# Redesigning a minibinder for a CopG domain protein

The target, a ribbon-helix-helix CopG domain-containing protein from Acidobacteriota: MIDAASTIEQRLAPVRGREQRSRSVATRFTRAEESLLLQAARAKGKNLREWAREVLLSAASDSASKEADPLFTEVQALRLLLVNTLEPLLRGEKMTPEQFREMLRYVKTNKHKAASDALTSYMQKGVDQP

The starting binder, 90 residues long: DKELIKRGKKAYKKNKNKNGAELFALLIEKMDQLSAALYNVLKAKEKEEPTEKAKKTFIERGVDVAVVLLLIAKVLDRMEAKKYGVKPSN

Predicted complex (target, then binder):
């Protein structure tokens, strides 16, 4: 029992150099389950191993981080939009329709990060009142 | 919702003479307050506490933001009129 565990460690010689993907996890699926997983991976243009790695890491990341409420996220989006458009306009700068459209894309792309940063700040600084 | 309208009118009168820079600083302050108020609503819900007071605060900060945006729009309109040497009609 203990010898078997030691033997496994000996067979897995220490990895040298830079951090590499050196650990594996195995699980078993039915034939039907495997078919579904392969279809999902193919839909993303990935082999099953890379697809599974991404899904598992994403799920672990989502579980570890707080999910921002959709309304809270849209408030952050509004803040981003207003700050980035109104300050230049109040300085007398001009904004073309194309610049505004790009700003909307920037806001859409970054609102989730802004929401996450705000929540982290509230929790780390103890914004809670006594 | 007479109280919300009264709040808006009071905030408008209080801030109507501020310049663009002052109004922008106020916008940042009010957006931060709005965000914090919403966080407090969500926290109360998570703790299964009453949310009425927190919701009222959130709504009041929404009115505050709306008023500041209206005033900023007026400043931008005056800047446009000044650029062409024409005074705003209002």

The site is largely helical. The target presents a greasy stretch from L71 to L90, interrupted by polar residues such as Q76 and R79, along with L119, Y122 and M123. Its loops contribute D69, K94 and V127 to P130. The binder meets this surface with helices 2 and 3.

Every structure and binding outcome here is computed, and none is measured. Each step modifies the current lead, initially the starting design. Below, residues belong to the binder unless marked as the target's.

1. L38F enlarges a helix 2 leucine that rests against target L71, F72 and V75. Once it is made, the binder is predicted to grip more loosely than the current lead. The ring misses target V75, as does L34 now, and S35 loses its hydrogen bond to target Y122. The extra bulk probably disturbs the helix's seating.

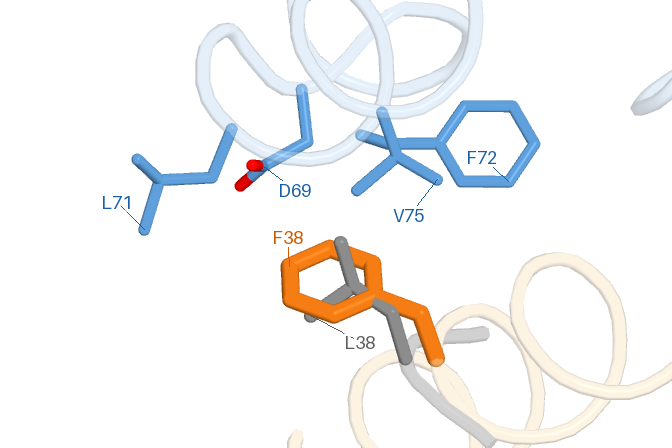
L38F beside target D69, L71, F72 and V75, with the old side chain gray, the new one orange and target residues blue. These views use one predicted model apiece and draw its polar contacts as dashes; some don't hold up in repeat predictions, and the text doesn't count them.

2. I5V trims a helix 1 residue with no steady target contact. If you make this substitution, predicted binding stays about where it is. Valine makes no steady contact either, and the lead is unchanged.

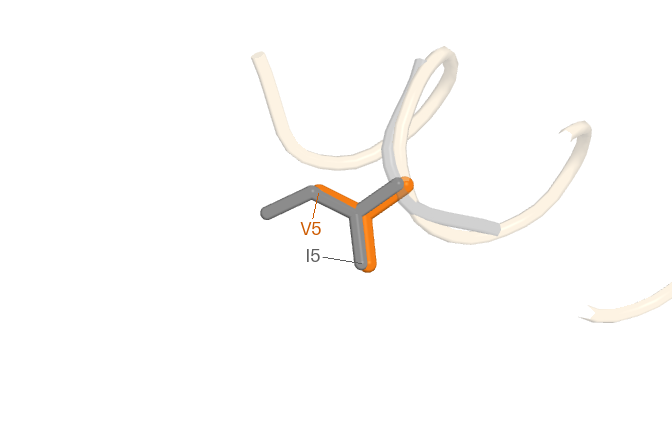
I5V, with the old binder laid onto the new pose and no target residue close enough to draw.

3. S35I+A36E alters helix 2, where S35 hydrogen bonds to target Q76 and Y122, and the A36 backbone also bonds to that tyrosine. I read the prediction as a loss for binding. No reliable pose emerges. Isoleucine cannot replace serine's hydroxyl, a plausible cause, though the glutamate may contribute too.

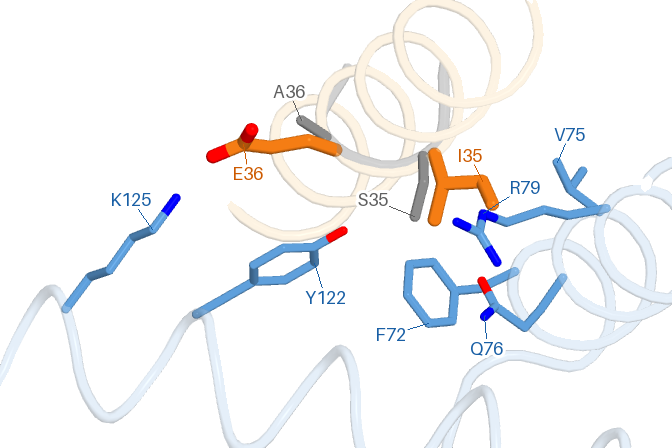
S35I+A36E near target F72, V75, Q76, R79, Y122 and K125.

4. A11L+L38N+M79Q changes a helix 1 alanine without steady contacts, the leucine against target L71, F72 and V75, and a helix 3 methionine against target L90. With these in place, the predicted grip tightens, and this becomes the current lead. N38 and Q79 hydrogen bond to the backbone of target F72 and L90 respectively, while L11 stays off the interface. Y39 gains target M123, and F58 gains target V75. The amides may anchor the helices, but their individual shares are unknown.

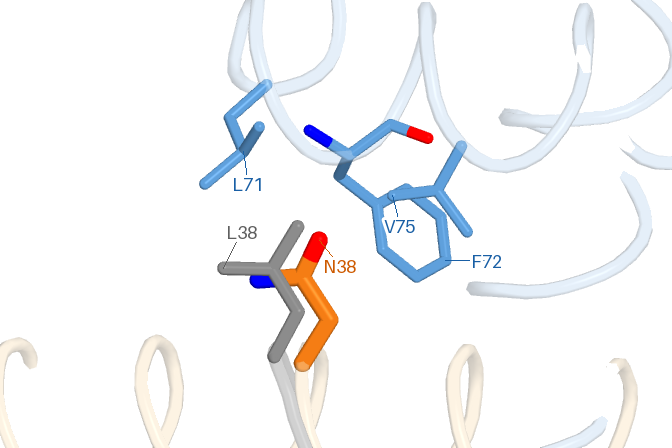
L38N beside target L71, F72 and V75.

5. Y39F+F58L+K83H affects Y39, against target L119, Y122 and M123; F58, against target L71 and V75; and K83, near the like charge of target K94. Make all three and predicted binding goes down. F39 keeps its partners and adds target V127, but neither L58 nor H83 makes steady contact. Losing the F58 ring may outweigh any relief from charge repulsion.

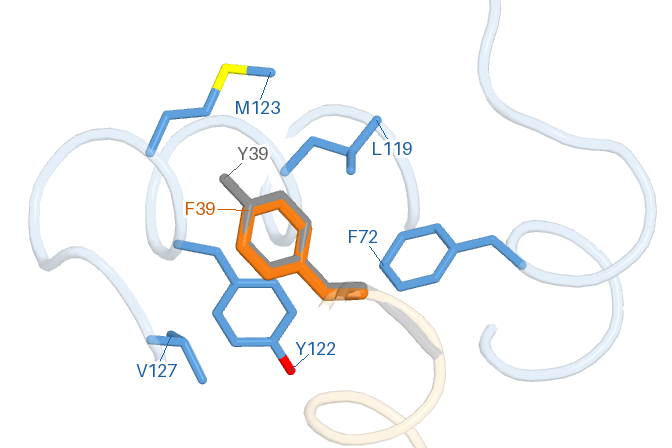
Y39F among target F72, L119, Y122, M123 and V127.

6. D32N+L76V changes an aspartate salt-bridged to target R79 and a leucine touching target L89 and L90. The way I see it, this is a large predicted loss. N32 keeps only a hydrogen bond to the arginine, and V76 no longer reaches target L90. L27 and I72 also lose target L82 and L86 respectively. Both the missing charge and the shorter side chain could matter.

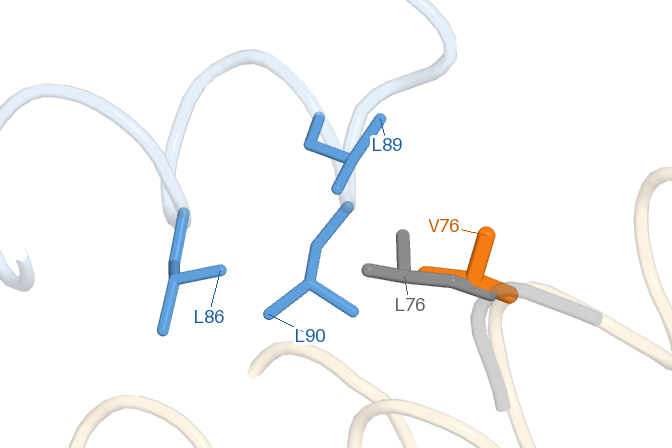
L76V beside target L86, L89 and L90.

7. L42I+V75E replaces a leucine against target D69 and F72 and a valine against target L90. Once both are made, the binder should grip about as tightly as the current lead, which stays. Both new residues keep those partners, although F24 loses target L90. Position 75 may be exposed enough to accommodate a charge.

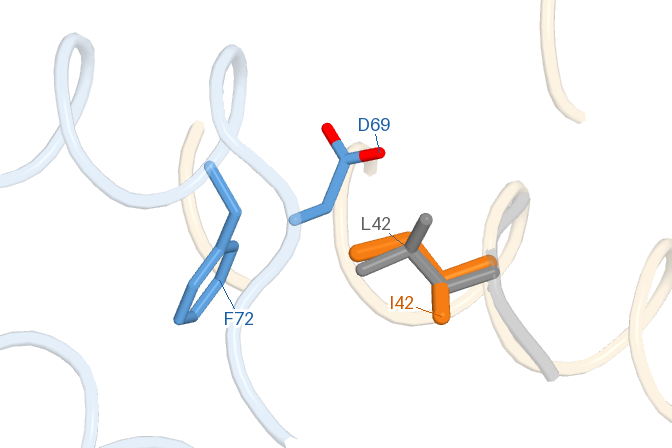
L42I beside target D69 and F72.

8. S35F+L76K+K83E changes the serine bonded to target Q76 and Y122, the leucine against target L89 and L90, and the lysine near target K94. If you make these, predicted binding falls sharply, with no dependable pose. A ring in a tight polar spot or a charge against leucines could each overwhelm any attraction from E83.

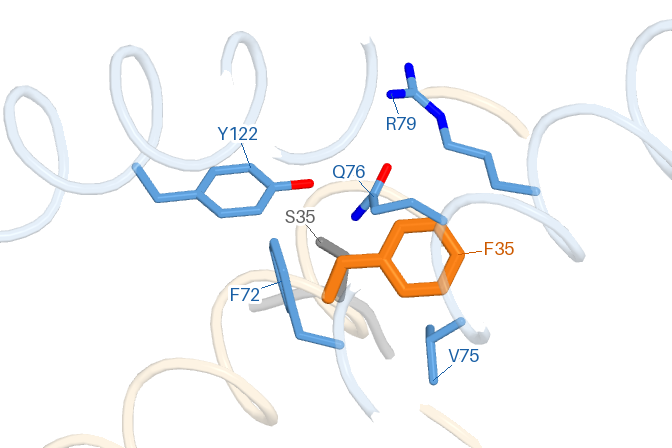
S35F near target F72, V75, Q76, R79 and Y122.

9. N38V replaces the asparagine that touches target F72 and bonds to its backbone. By the prediction, this is a major loss. Valine touches target L71 and F72 but cannot make that bond, and L27, A36 and Y39 lose target L82, Y122 and M123 respectively. This lone substitution supports a real role for the amide, though valine's branching may also suit the helix poorly.

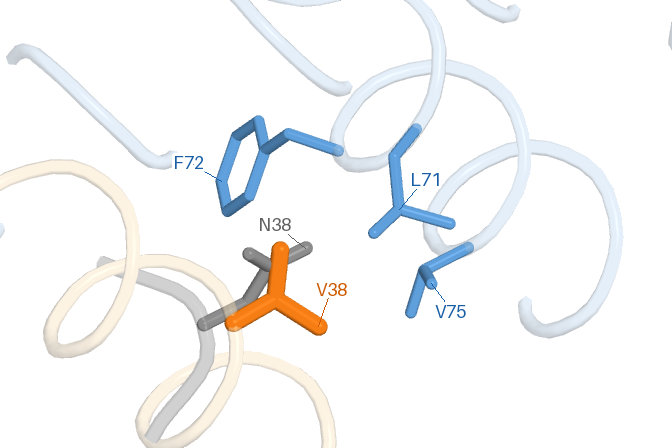
N38V beside target L71, F72 and V75.

10. P50K changes a loop proline with no steady target contact. With it, the expected grip is about the same, and the lead stays. Lysine finds no steady partner either.

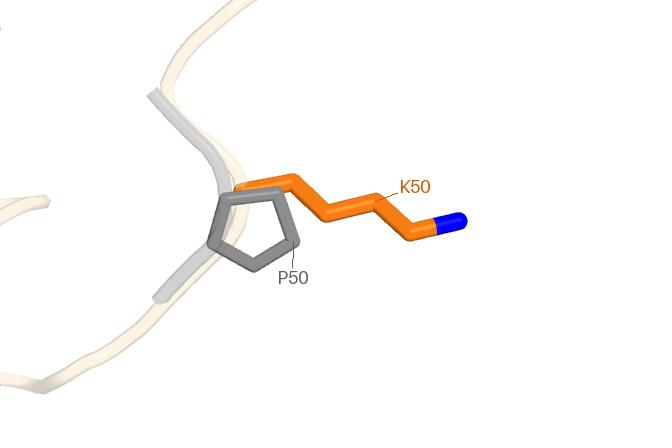
P50K, with no target residue close enough to draw.

11. A36L+L42D changes the alanine that touches and bonds to target Y122, and the leucine against target D69 and F72. Make this pair and predicted binding drops steeply. L36 preserves the tyrosine contacts, but D42 gives up target F72 and sits near the negative target D69. Y39 also loses target M123. Repulsion and lost packing make L42D the likelier culprit.

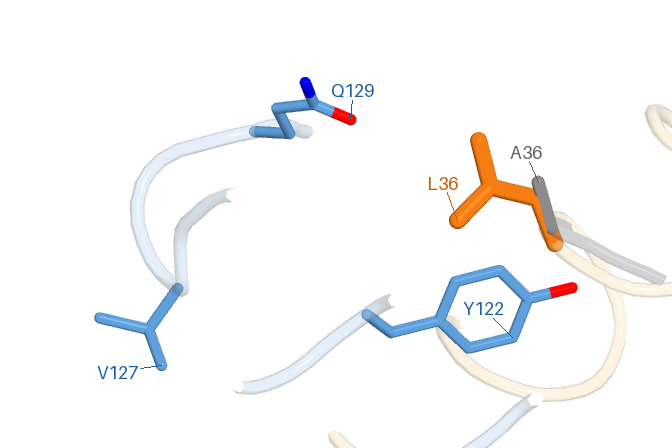
A36L near target Y122, V127 and Q129.

12. L27M+Y39H+Q79N alters L27, against target L82; Y39, against target L119, Y122 and M123; and Q79, bonded to the target L90 backbone. I count this as a predicted loss. M27 keeps its partner, but H39 retains only target Y122, N79 merely grazes target L90, and F58 loses target V75. Gains elsewhere, including a salt bridge from K43 to target D128, apparently cannot offset the shorter reach at 39 and 79.

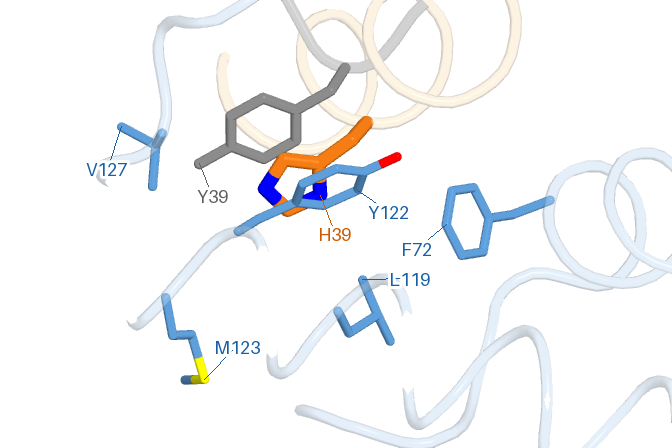
Y39H among target F72, L119, Y122, M123 and V127.

13. L34G removes a helix 2 side chain that leans on target V75. Once it is gone, the predicted grip is far looser, and the pose is uncertain. Glycine probably both leaves a cavity and destabilizes the helix.

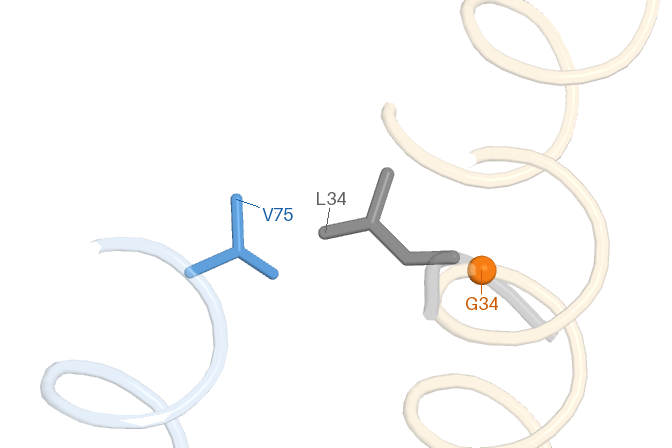
L34G beside target V75.

14. D32E+L69T changes the aspartate paired with target R79 and a helix 3 leucine against target L82. If you make both, predicted binding goes up, giving a new current lead. E32 keeps the salt bridge while also touching and hydrogen bonding to target Y122, and S35 gains a bond to target R79. T69 only brushes target L82 and L86. Glutamate's extra reach is the likelier explanation, though it is not tested alone.

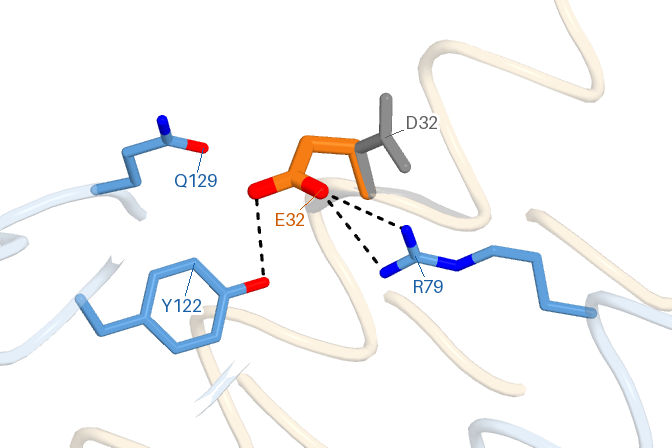
D32E near target R79, Y122 and Q129.

15. R61K+I72Y replaces two helix 3 residues, an arginine grazing target P130 and an isoleucine against target L86 and L90. As I read it, the predicted loss is large. No trustworthy pose results. Tyrosine may be too bulky between the helices, but the lysine cannot be cleared.

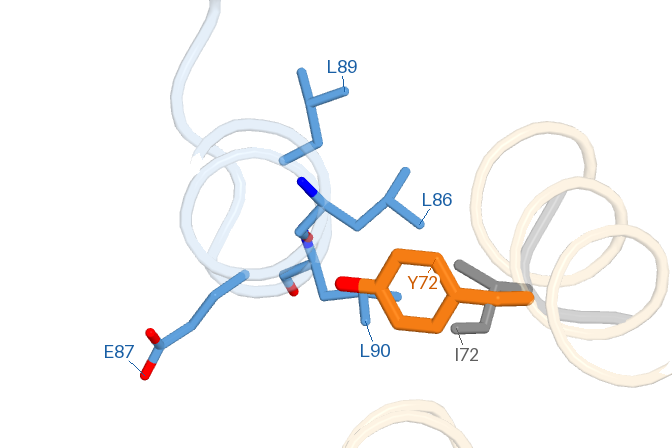
I72Y near target L86, E87, L89 and L90, with the variant laid onto the earlier design's pose.

16. F24R+S35R+Q79L changes F24, against target V83 and E87; S35, bonded to target Q76, R79 and Y122; and Q79, bonded to the target L90 backbone. With these made, the expected grip is much looser, and no placement is convincing. Arginine at 35 could crowd and repel target R79, while the other substitutions remove an aromatic contact and a hydrogen-bonding amide.

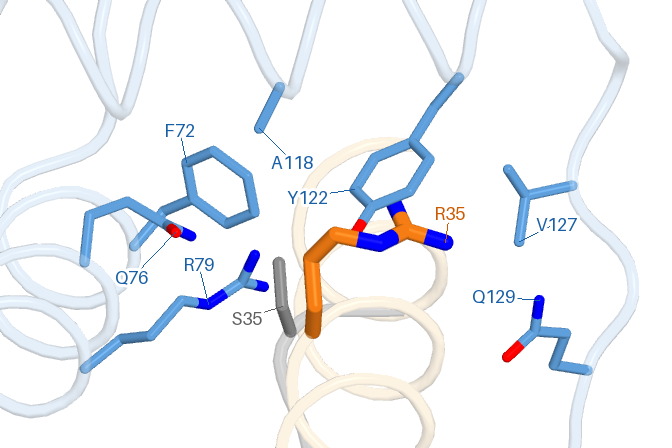
S35R near target F72, Q76, R79, A118, Y122, V127 and Q129, with the variant laid onto the earlier design's pose.

17. E32D+L76E changes the glutamate linking target R79 and Y122, and the leucine against target L89 and L90. Make these and predicted binding falls a long way. D32 keeps the salt bridge but loses the tyrosine, and E76 touches only target L89. The bonds from S35 to target R79 and from Q79 to target L90 disappear, as does Y39's contact with target M123. Earlier leads manage with D32, so I suspect the charge at 76 most.

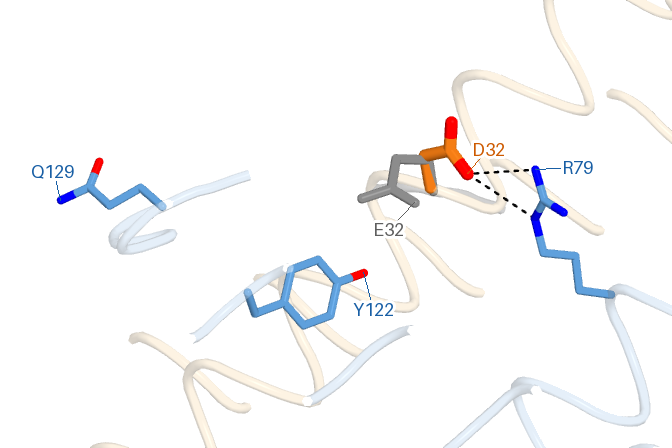
E32D near target R79, Y122 and Q129.

18. N40W enlarges a helix 2 asparagine that only skims target V127, D128 and Q129. The way I see it, this is a predicted gain, and it becomes the current lead. Tryptophan lies against all three and hydrogen bonds to the target V127 backbone. A36 and R61 now settle against target P130, although A36 loses target Y122 and Y39 loses target M123. The broad ring likely gives the target's tail a surface to rest on.

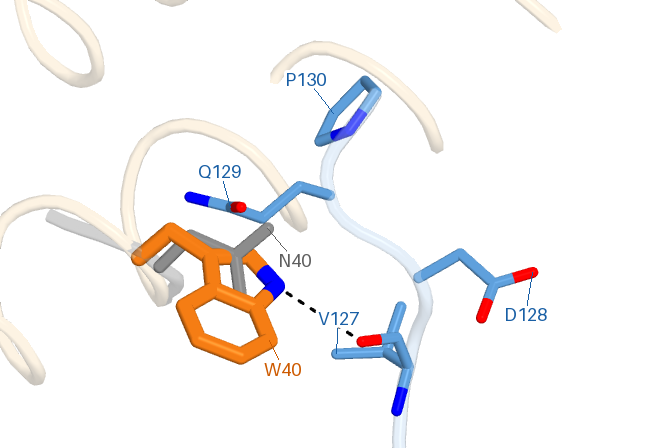
N40W beside target V127, D128, Q129 and P130.

The best design overall comes from step 18 and carries A11L+D32E+L38N+N40W+L69T+M79Q. It is predicted to bind far better than the start, with a confidently modelled interface.

Its sequence: DKELIKRGKKLYKKNKNKNGAELFALLIEKMEQLSAANYWVLKAKEKEEPTEKAKKTFIERGVDVAVVTLLIAKVLDRQEAKKYGVKPSN

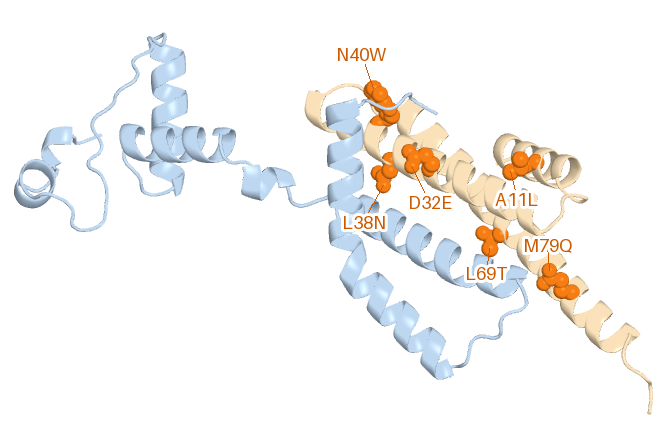
The final complex, with the target pale blue, the binder pale orange and side chains that differ from the start as orange spheres.

## What this target wants

The predictions favor a hydrophobic face along the target's helices. In the binder, L34, L42 and F58 cover the region around target L71, F72 and V75, while F24, L27, M31, I72 and L76 follow target L78 to L90. Large aromatics suit positions 39 and 40, with tyrosine against target L119 and Y122 and tryptophan against the tail.

They also favor well-placed polar groups: glutamate at 32 for target R79 and Y122, a small serine at 35, and the amides N38 and Q79 for the target's backbone. Positions 5, 50 and 75 tolerate the substitutions tried, as does 42 with isoleucine.

On their own, glycine at 34 and phenylalanine or valine at 38 weaken predicted binding. Evidence from combined substitutions is less direct, but argues against bulk at 35 or 72, aspartate at 42, a shorter or charged residue at 76, and smaller side chains at 39, 58 or 79.